# Designing a minibinder against 6-deoxy-6-sulfogluconolactonase

An arginine set between a proline and an aspartate marks one loop of the target, 6-deoxy-6-sulfogluconolactonase from Pseudomonas putida. The binder is a helical miniprotein of 86 residues. All structures here are computed, and so is every verdict on whether a mutation helps, harms or spares binding.

Target sequence: MNETLKCVVRQPSVLGECPVWSVREQVLYWADILAGRLHRLDPRDGSVSTLQLPEELGCFGLREQGGFIVALRSGIYLLDAHGQLGERLAENPTGAEHSRFNDGRVDPWGRFWAGTLWQPRDRNGGQLLRVDAEHRAQVMAGDVMVSNGLAFSPDRAWAYHSDTPNHVLYRYPLDEDGQPGTRQLLREFARGSGGRPDGAAFDSAGCYWSAQFDGGRVLRLSPDGQVLDEIQLPTRWPTMVAFGGEDLRTLYITSSRENRSAEELADWPLSGCVFATRVNVPGCAEPLFAG

Starting binder: MSEIIEYIREKAEDVKEVLEKVGGSYAGLMEYVEEKLEDLEEDDKDELDEIADYVDNVMEADGVEDEELRKYARELYDAIRKLLSR

Structure prediction before any mutation:
Amino acid sequence: MNETLKCVVRQPSVLGECPVWSVREQVLYWADILAGRLHRLDPRDGSVSTLQLPEELGCFGLREQGGFIVALRSGIYLLDAHGQLGERLAENPTGAEHSRFNDGRVDPWGRFWAGTLWQPRDRNGGQLLRVDAEHRAQVMAGDVMVSNGLAFSPDRAWAYHSDTPNHVLYRYPLDEDGQPGTRQLLREFARGSGGRPDGAAFDSAGCYWSAQFDGGRVLRLSPDGQVLDEIQLPTRWPTMVAFGGEDLRTLYITSSRENRSAEELADWPLSGCVFATRVNVPGCAEPLFAG
Amino acid sequence: MSEIIEYIREKAEDVKEVLEKVGGSYAGLMEYVEEKLEDLEEDDKDELDEIADYVDNVMEADGVEDEELRKYARELYDAIRKLLSR
């Protein structure tokens, strides 16, 4: 890697996740999940601002009219640009006592999807919830321990979905209305030092970029799950990626320091930071929530 | 059997005992790990990697609030990682 990989946010998150590039604002948003914080980086001057939420923030999407749709531990809410939280649109379908939201994204039809994890990790209790423009909520899928890696292929034919502790990447065929069909196993990742599939995004060529948690790398996968490229990172715990920049060729990478010992963090001191690197294939503009 | 492998087995038993006390969450997983440790050698790196991944999953379970469990799981994980780094 030439000198293109940079640490662009040095103040670490405990669990940085859900990076989302705003094309209209030319800024990166991301979450520090456990702190309940929504951060905003302006790459033009490096400034960071923060909205504090009253609960853990699992994921969020940008709204067409401004502001956000957010997945908090208790449920799904609208949030304006000033941090004013609206009424709850939907409850956490897995139950807030033993679950929180994790990965999520707006689909190409303008609907917000948010997945849950099952905190005890003794069964596949996680689910995928979708909230449409009329604020109707529906469980679209389940049978994962930790919902992760959700991304929609540029041709709108597939939703990809990972289950991180189970080391698997699935995909669902989508019909014309974005309804998922029968789940297919796309790839199993070997357990060990190569990592496990966390958050992801598609590039414009239809390849899936997956953060390999505890593997210190981001993989670029072909549509059928073959490894095409790899980016090594100065942390073992990347969590998710997003394409940004004016040309969508800047790959932003969030990371975690949650549950890491002082010795591990001494070996990997940039864990929890946000990284950026230039890539040759652009991403796609992130869709906006239509409600 | 090396002193390191014996230490790893001792820590795995400690983790299992706490897991059985707090519920059946990962107790079955630790029984599986103990079975794999029975014939393990120091140079069985792929198997050690796999075991470390399972133990890391115990440490990463949200809602794991038991201080004793986190301590023992951390000690087990660190011992395995030390052996892998040789």

Each candidate is built from the incumbent, the best design so far, and compared with it. Mutations always refer to the binder.

## Helix 3 and the binder's loops

What does M59Q do in helix 3? Predicted binding is essentially unchanged, and the starting design remains the incumbent. Neither version has a reliable placement on the target, so no contacts can be assigned to the methionine or the more polar glutamine.

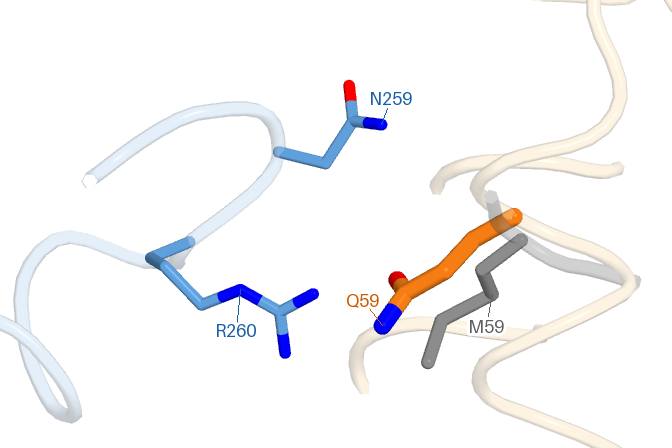
M59Q near target N259 and R260, with the old side chain gray, the new one orange and target residues blue. Here and below, any dashes link polar atoms that lie close in one sampled model; a bond that most other predictions lack is treated as absent in the text.

How does N57D, in the same helix, compare? Expected affinity stays about level, and the mutation is set aside. It adds a negative charge with little change in shape, and the binder's placement remains uncertain.

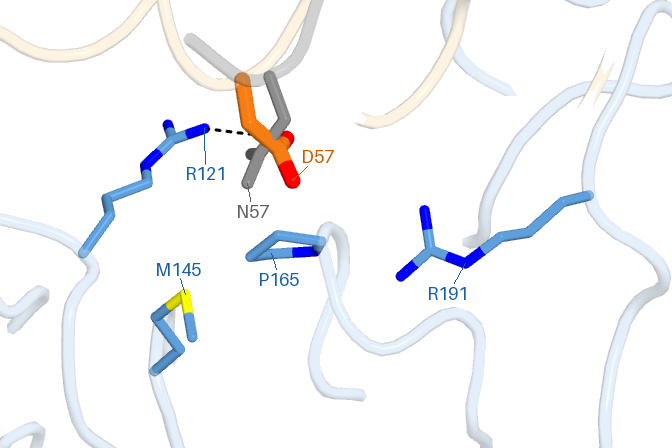
N57D with target R121, M145, P165 and R191.

What happens when N57I joins the loop mutations A61S and G63V? The trio is expected to reduce affinity and is dropped. Valine restricts a backbone more than glycine does, but without a trustworthy complex the loss cannot be traced to any one mutation.

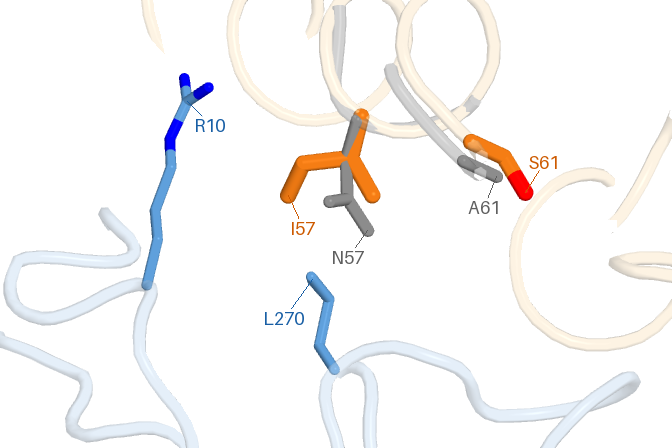
N57I and A61S with target R10 and L270, the old binder overlaid on the new pose.

What of D53H in helix 3, with S25H and D62E in loops? Predicted binding is weaker, so the starting design stays. The binder again has no dependable position, leaving no contacts to explain the result.

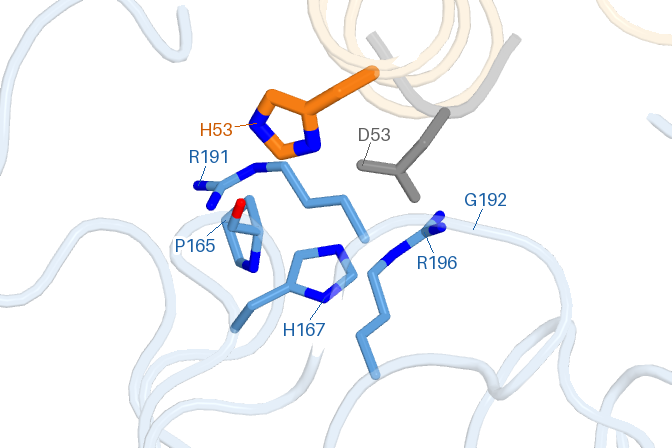
D53H with target P165, H167, R191, G192 and R196.

Does the loop mutation Y26E matter? It is expected to leave affinity much as it is, and is not kept. Trading an aromatic ring for a carboxylate leaves the placement unresolved.

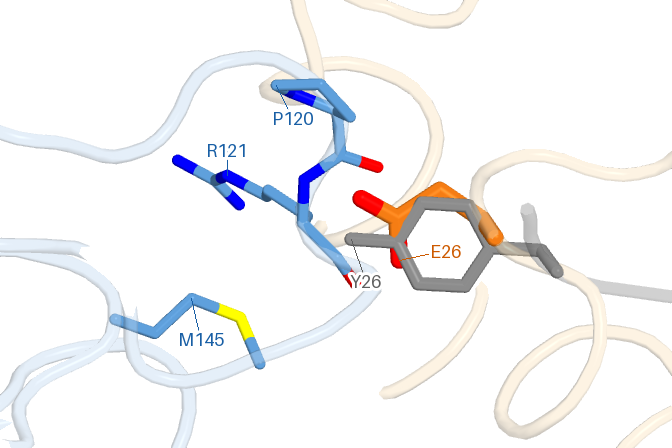
Y26E with target P120, R121 and M145.

## Around target R121 and N259

What follows from E60Y, at the end of helix 3? Predicted binding is far stronger, and this candidate becomes the incumbent. With glutamate there was no credible complex. The tyrosine rests against target R121, F213, E258 and N259, and forms hydrogen bonds with R260 and the backbone of E258. A broad ring with a polar tip plausibly anchors the binder by combining close packing with hydrogen bonding.

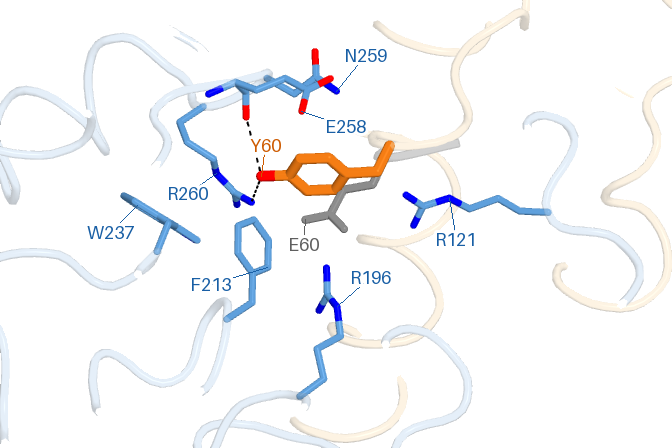
E60Y with target R121, R196, F213, W237, E258, N259 and R260.

How do Y26E, Y60W and the helix 4 mutation R81V fare together? They are expected to reduce affinity, and none is retained. Binder Y26 lies against target R121, whereas glutamate finds no lasting partner. W60 touches target R121, F213 and R260 but lacks the tyrosine's hydrogen bonds. V81 removes a positive charge near target R236 and meets R191 instead. The whole binder also sits differently, making blame hard to apportion.

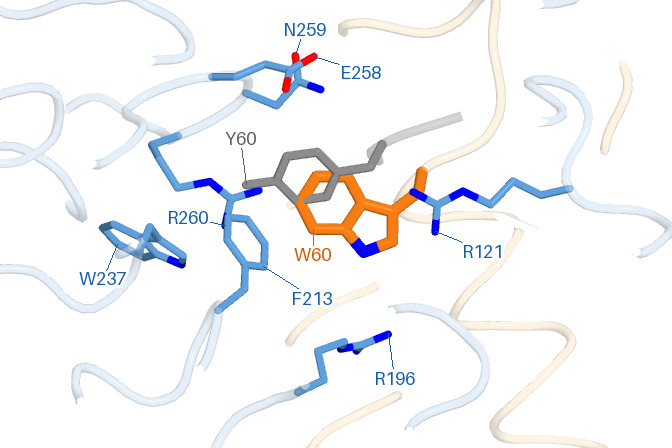
Y60W with target R121, R196, F213, W237, E258, N259 and R260.

What about Y26H with D49A in helix 3 and S85K in helix 4? Predicted binding is stronger, and all three pass into the new incumbent. Histidine keeps the tyrosine's contact with target R121, reaches D122, and hydrogen-bonds to the backbone of P120 and R121. Alanine gives up the aspartate's hydrogen bond to target S193 and only grazes G192 and S193. Lysine forms salt bridges with target E263 and D267, where serine had no steady partner. Binder N57 also settles against R121. The new polar contacts may outweigh the lost one, though no mutation is isolated.

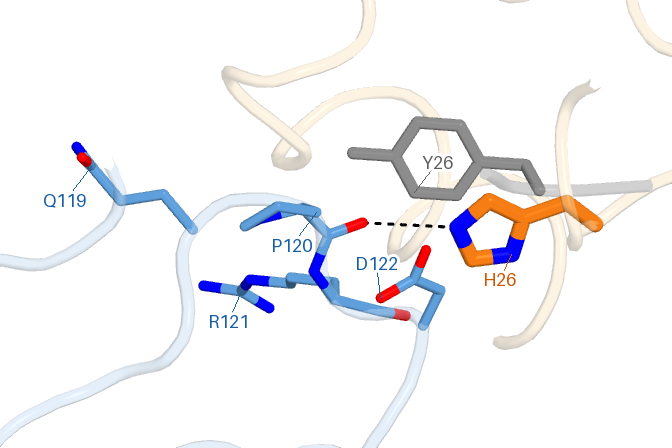
Y26H with target Q119, P120, R121 and D122.

## Helix 3 and the following loop at the interface

Where do N57I and D62K lead? The pair is expected to enhance affinity and is carried forward. Position 57 trades its hydrogen bond and packing with target R121 for contact with P165, a nonpolar ring suited to isoleucine. K62 loses the aspartate's side-chain hydrogen bond to target Q119, but still lies against it and keeps their backbone-to-backbone bond. Binder Y60 loses touch with R121. These contacts do not clearly account for the gain. N57I also appeared in an earlier losing trio, but with different companions and no settled complex.

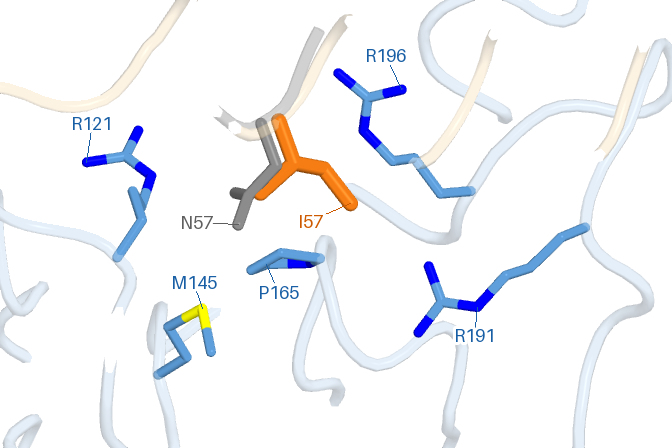
N57I with target R121, M145, P165, R191 and R196.

What is the effect of E50L, Y54F and Y60L, all in helix 3? Predicted binding is weaker, and the incumbent stands. L50 loses the glutamate's contact with target R191, while F54 still touches R191 but has no hydroxyl to bond with it. L60 retains contact with target N259 and gains a backbone hydrogen bond to R121, but gives up the tyrosine's links to F213, E258 and R260. Losing polar groups on this charged surface is a likely cause, although the three effects cannot be separated.

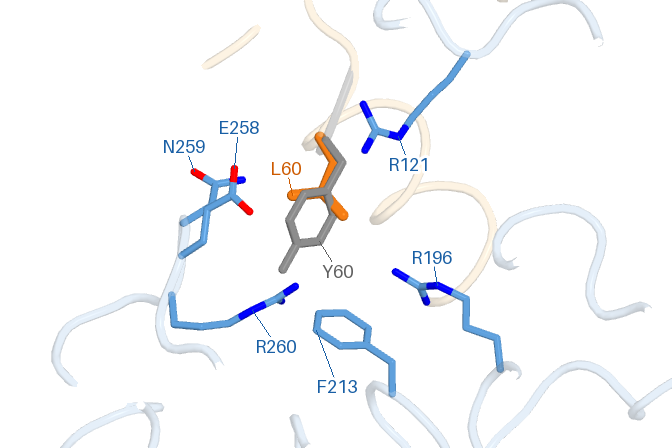
Y60L with target R121, R196, F213, E258, N259 and R260.

How does the loop respond to K62T? Expected affinity is about the same, so lysine stays. Threonine no longer rests against target Q119, yet the backbone hydrogen bond survives. Aspartate and lysine make that bond too, suggesting that the main chain matters more here than the side chain.

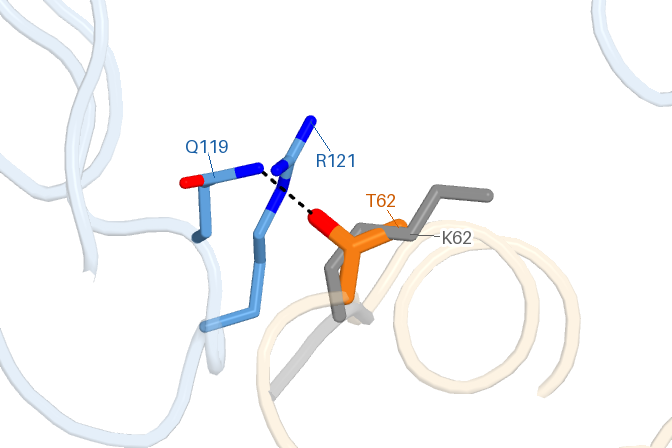
K62T with target Q119 and R121.

## The arginines at target positions 191, 196 and 260

What does Y54N do alone? It is expected to reduce affinity and is discarded. Tyrosine both leans on target R191 and hydrogen-bonds to it, while asparagine scarcely reaches it. Contacts of binder D53 with target H167, and of binder K62 with target Q119, also loosen. Polarity without length appears insufficient.

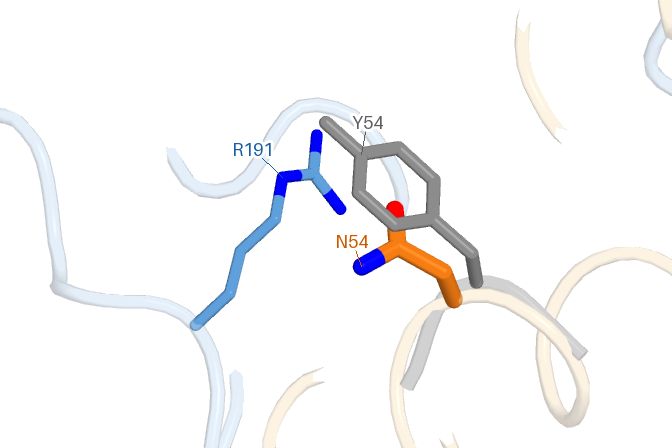
Y54N with target R191.

And R74L, in helix 4? Predicted binding weakens, so arginine is retained. Despite sitting near the positive target R260, it forms a salt bridge with E264 and a hydrogen bond to the backbone of N259. Leucine can make neither and merely brushes N259. Binder Y77 also loses its hydrogen bond to target R236. A new salt bridge from binder K82 to target E263 apparently does not compensate.

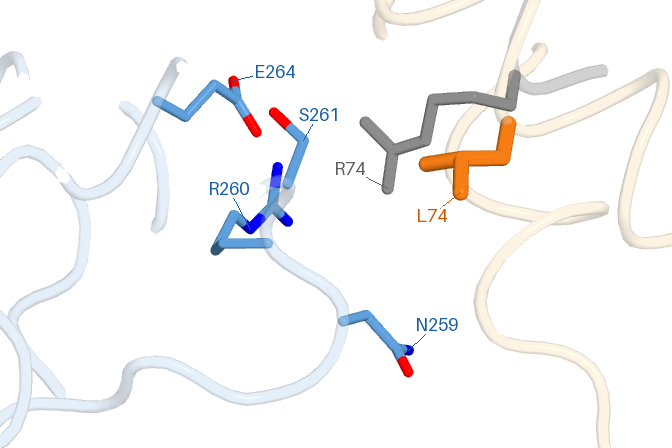
R74L with target N259, R260, S261 and E264.

What comes of D53E, which lengthens a helix 3 side chain by one carbon? Predicted binding is stronger, giving a new incumbent. Both acids hydrogen-bond to target H167 and form salt bridges with R191 and R196, but glutamate's packing shifts from R191 to R196. Binder D46 now meets target G192 and hydrogen-bonds to S193. Meanwhile binder D56 loses its salt bridge to R196 along with its unfavorable proximity to target D214, and binder I57 leaves target P165. The extra reach may let the helix sit more comfortably while preserving the charge pairing.

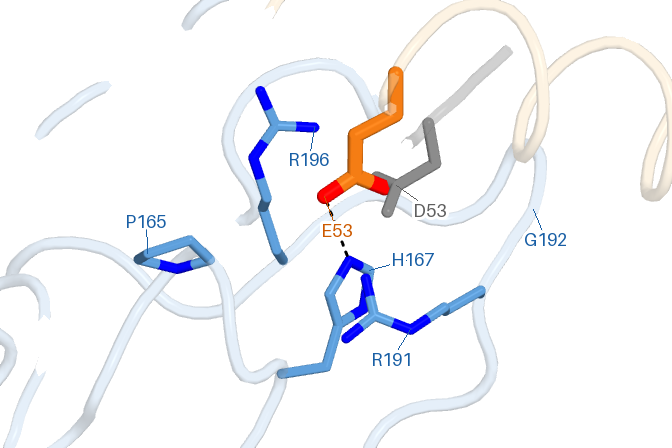
D53E with target P165, H167, R191, G192 and R196.

How does Y54H compare? It is expected to reduce affinity sharply and is not adopted. Histidine still touches target R191 but loses the hydrogen bond. Binder H26 also loses contact with target D122, though binder Y60 gains contacts with target E258 and R260. Phenylalanine, asparagine and histidine all miss the bond to R191, which suggests that tyrosine's distant hydroxyl matters. The contacts do not explain why this loss is so large.

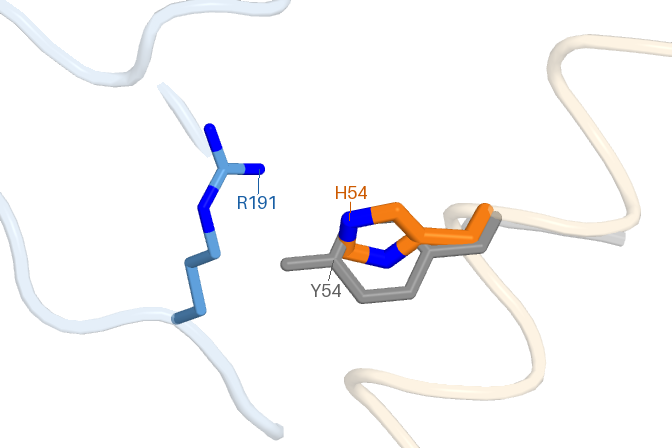
Y54H with target R191.

## What this target wants

The best design is the D53E candidate, which carries Y26H, D49A, D53E, N57I, E60Y, D62K and S85K. Its predicted binding is far stronger than the starting design's, and its interface is modelled with confidence.

Final binder: MSEIIEYIREKAEDVKEVLEKVGGSHAGLMEYVEEKLEDLEEDDKDELAEIAEYVDIVMYAKGVEDEELRKYARELYDAIRKLLKR

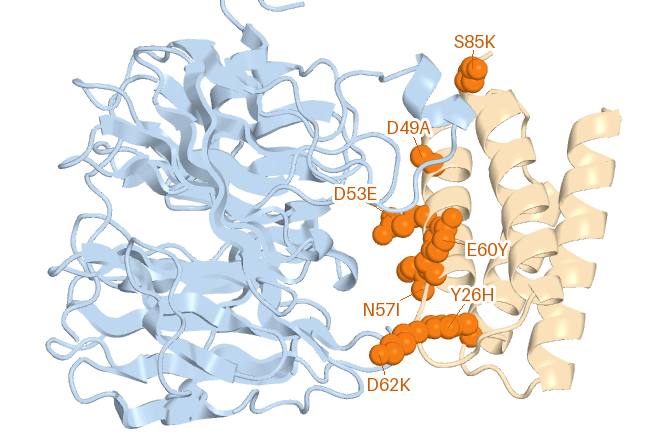
The final complex, with the target pale blue, the binder pale orange and side chains that differ from the start as orange spheres.

The predictions favor a helix 3 that meets the target's arginines with acids and tyrosines. Binder position 53 suits glutamate, which reaches target H167, R191 and R196. Position 54 suits tyrosine against R191. Tyrosine at 60 brings the decisive gain, and in the final model it packs with target N259 and bonds to its backbone. Binder D46 engages target S193, and binder D56 pairs with target R260.

Around this core, binder H26 and the backbone at 62 hold the target loop from Q119 to D122, with threonine tolerated in place of lysine. On helix 4, binder K85 pairs with target D267, and binder Y77 bonds to target R260 and E264. Arginine is favored over leucine at 74, although it shows no steady contact in the final model. Support for H26, A49, I57, K62 and K85 comes only from combined mutations.

The predictions argue against shortening Y54 or stripping the charge from R74. Less conclusively, they discourage tryptophan or leucine at 60. This charged surface appears to reward side chains long enough to pack against it while still making a hydrogen bond or salt bridge.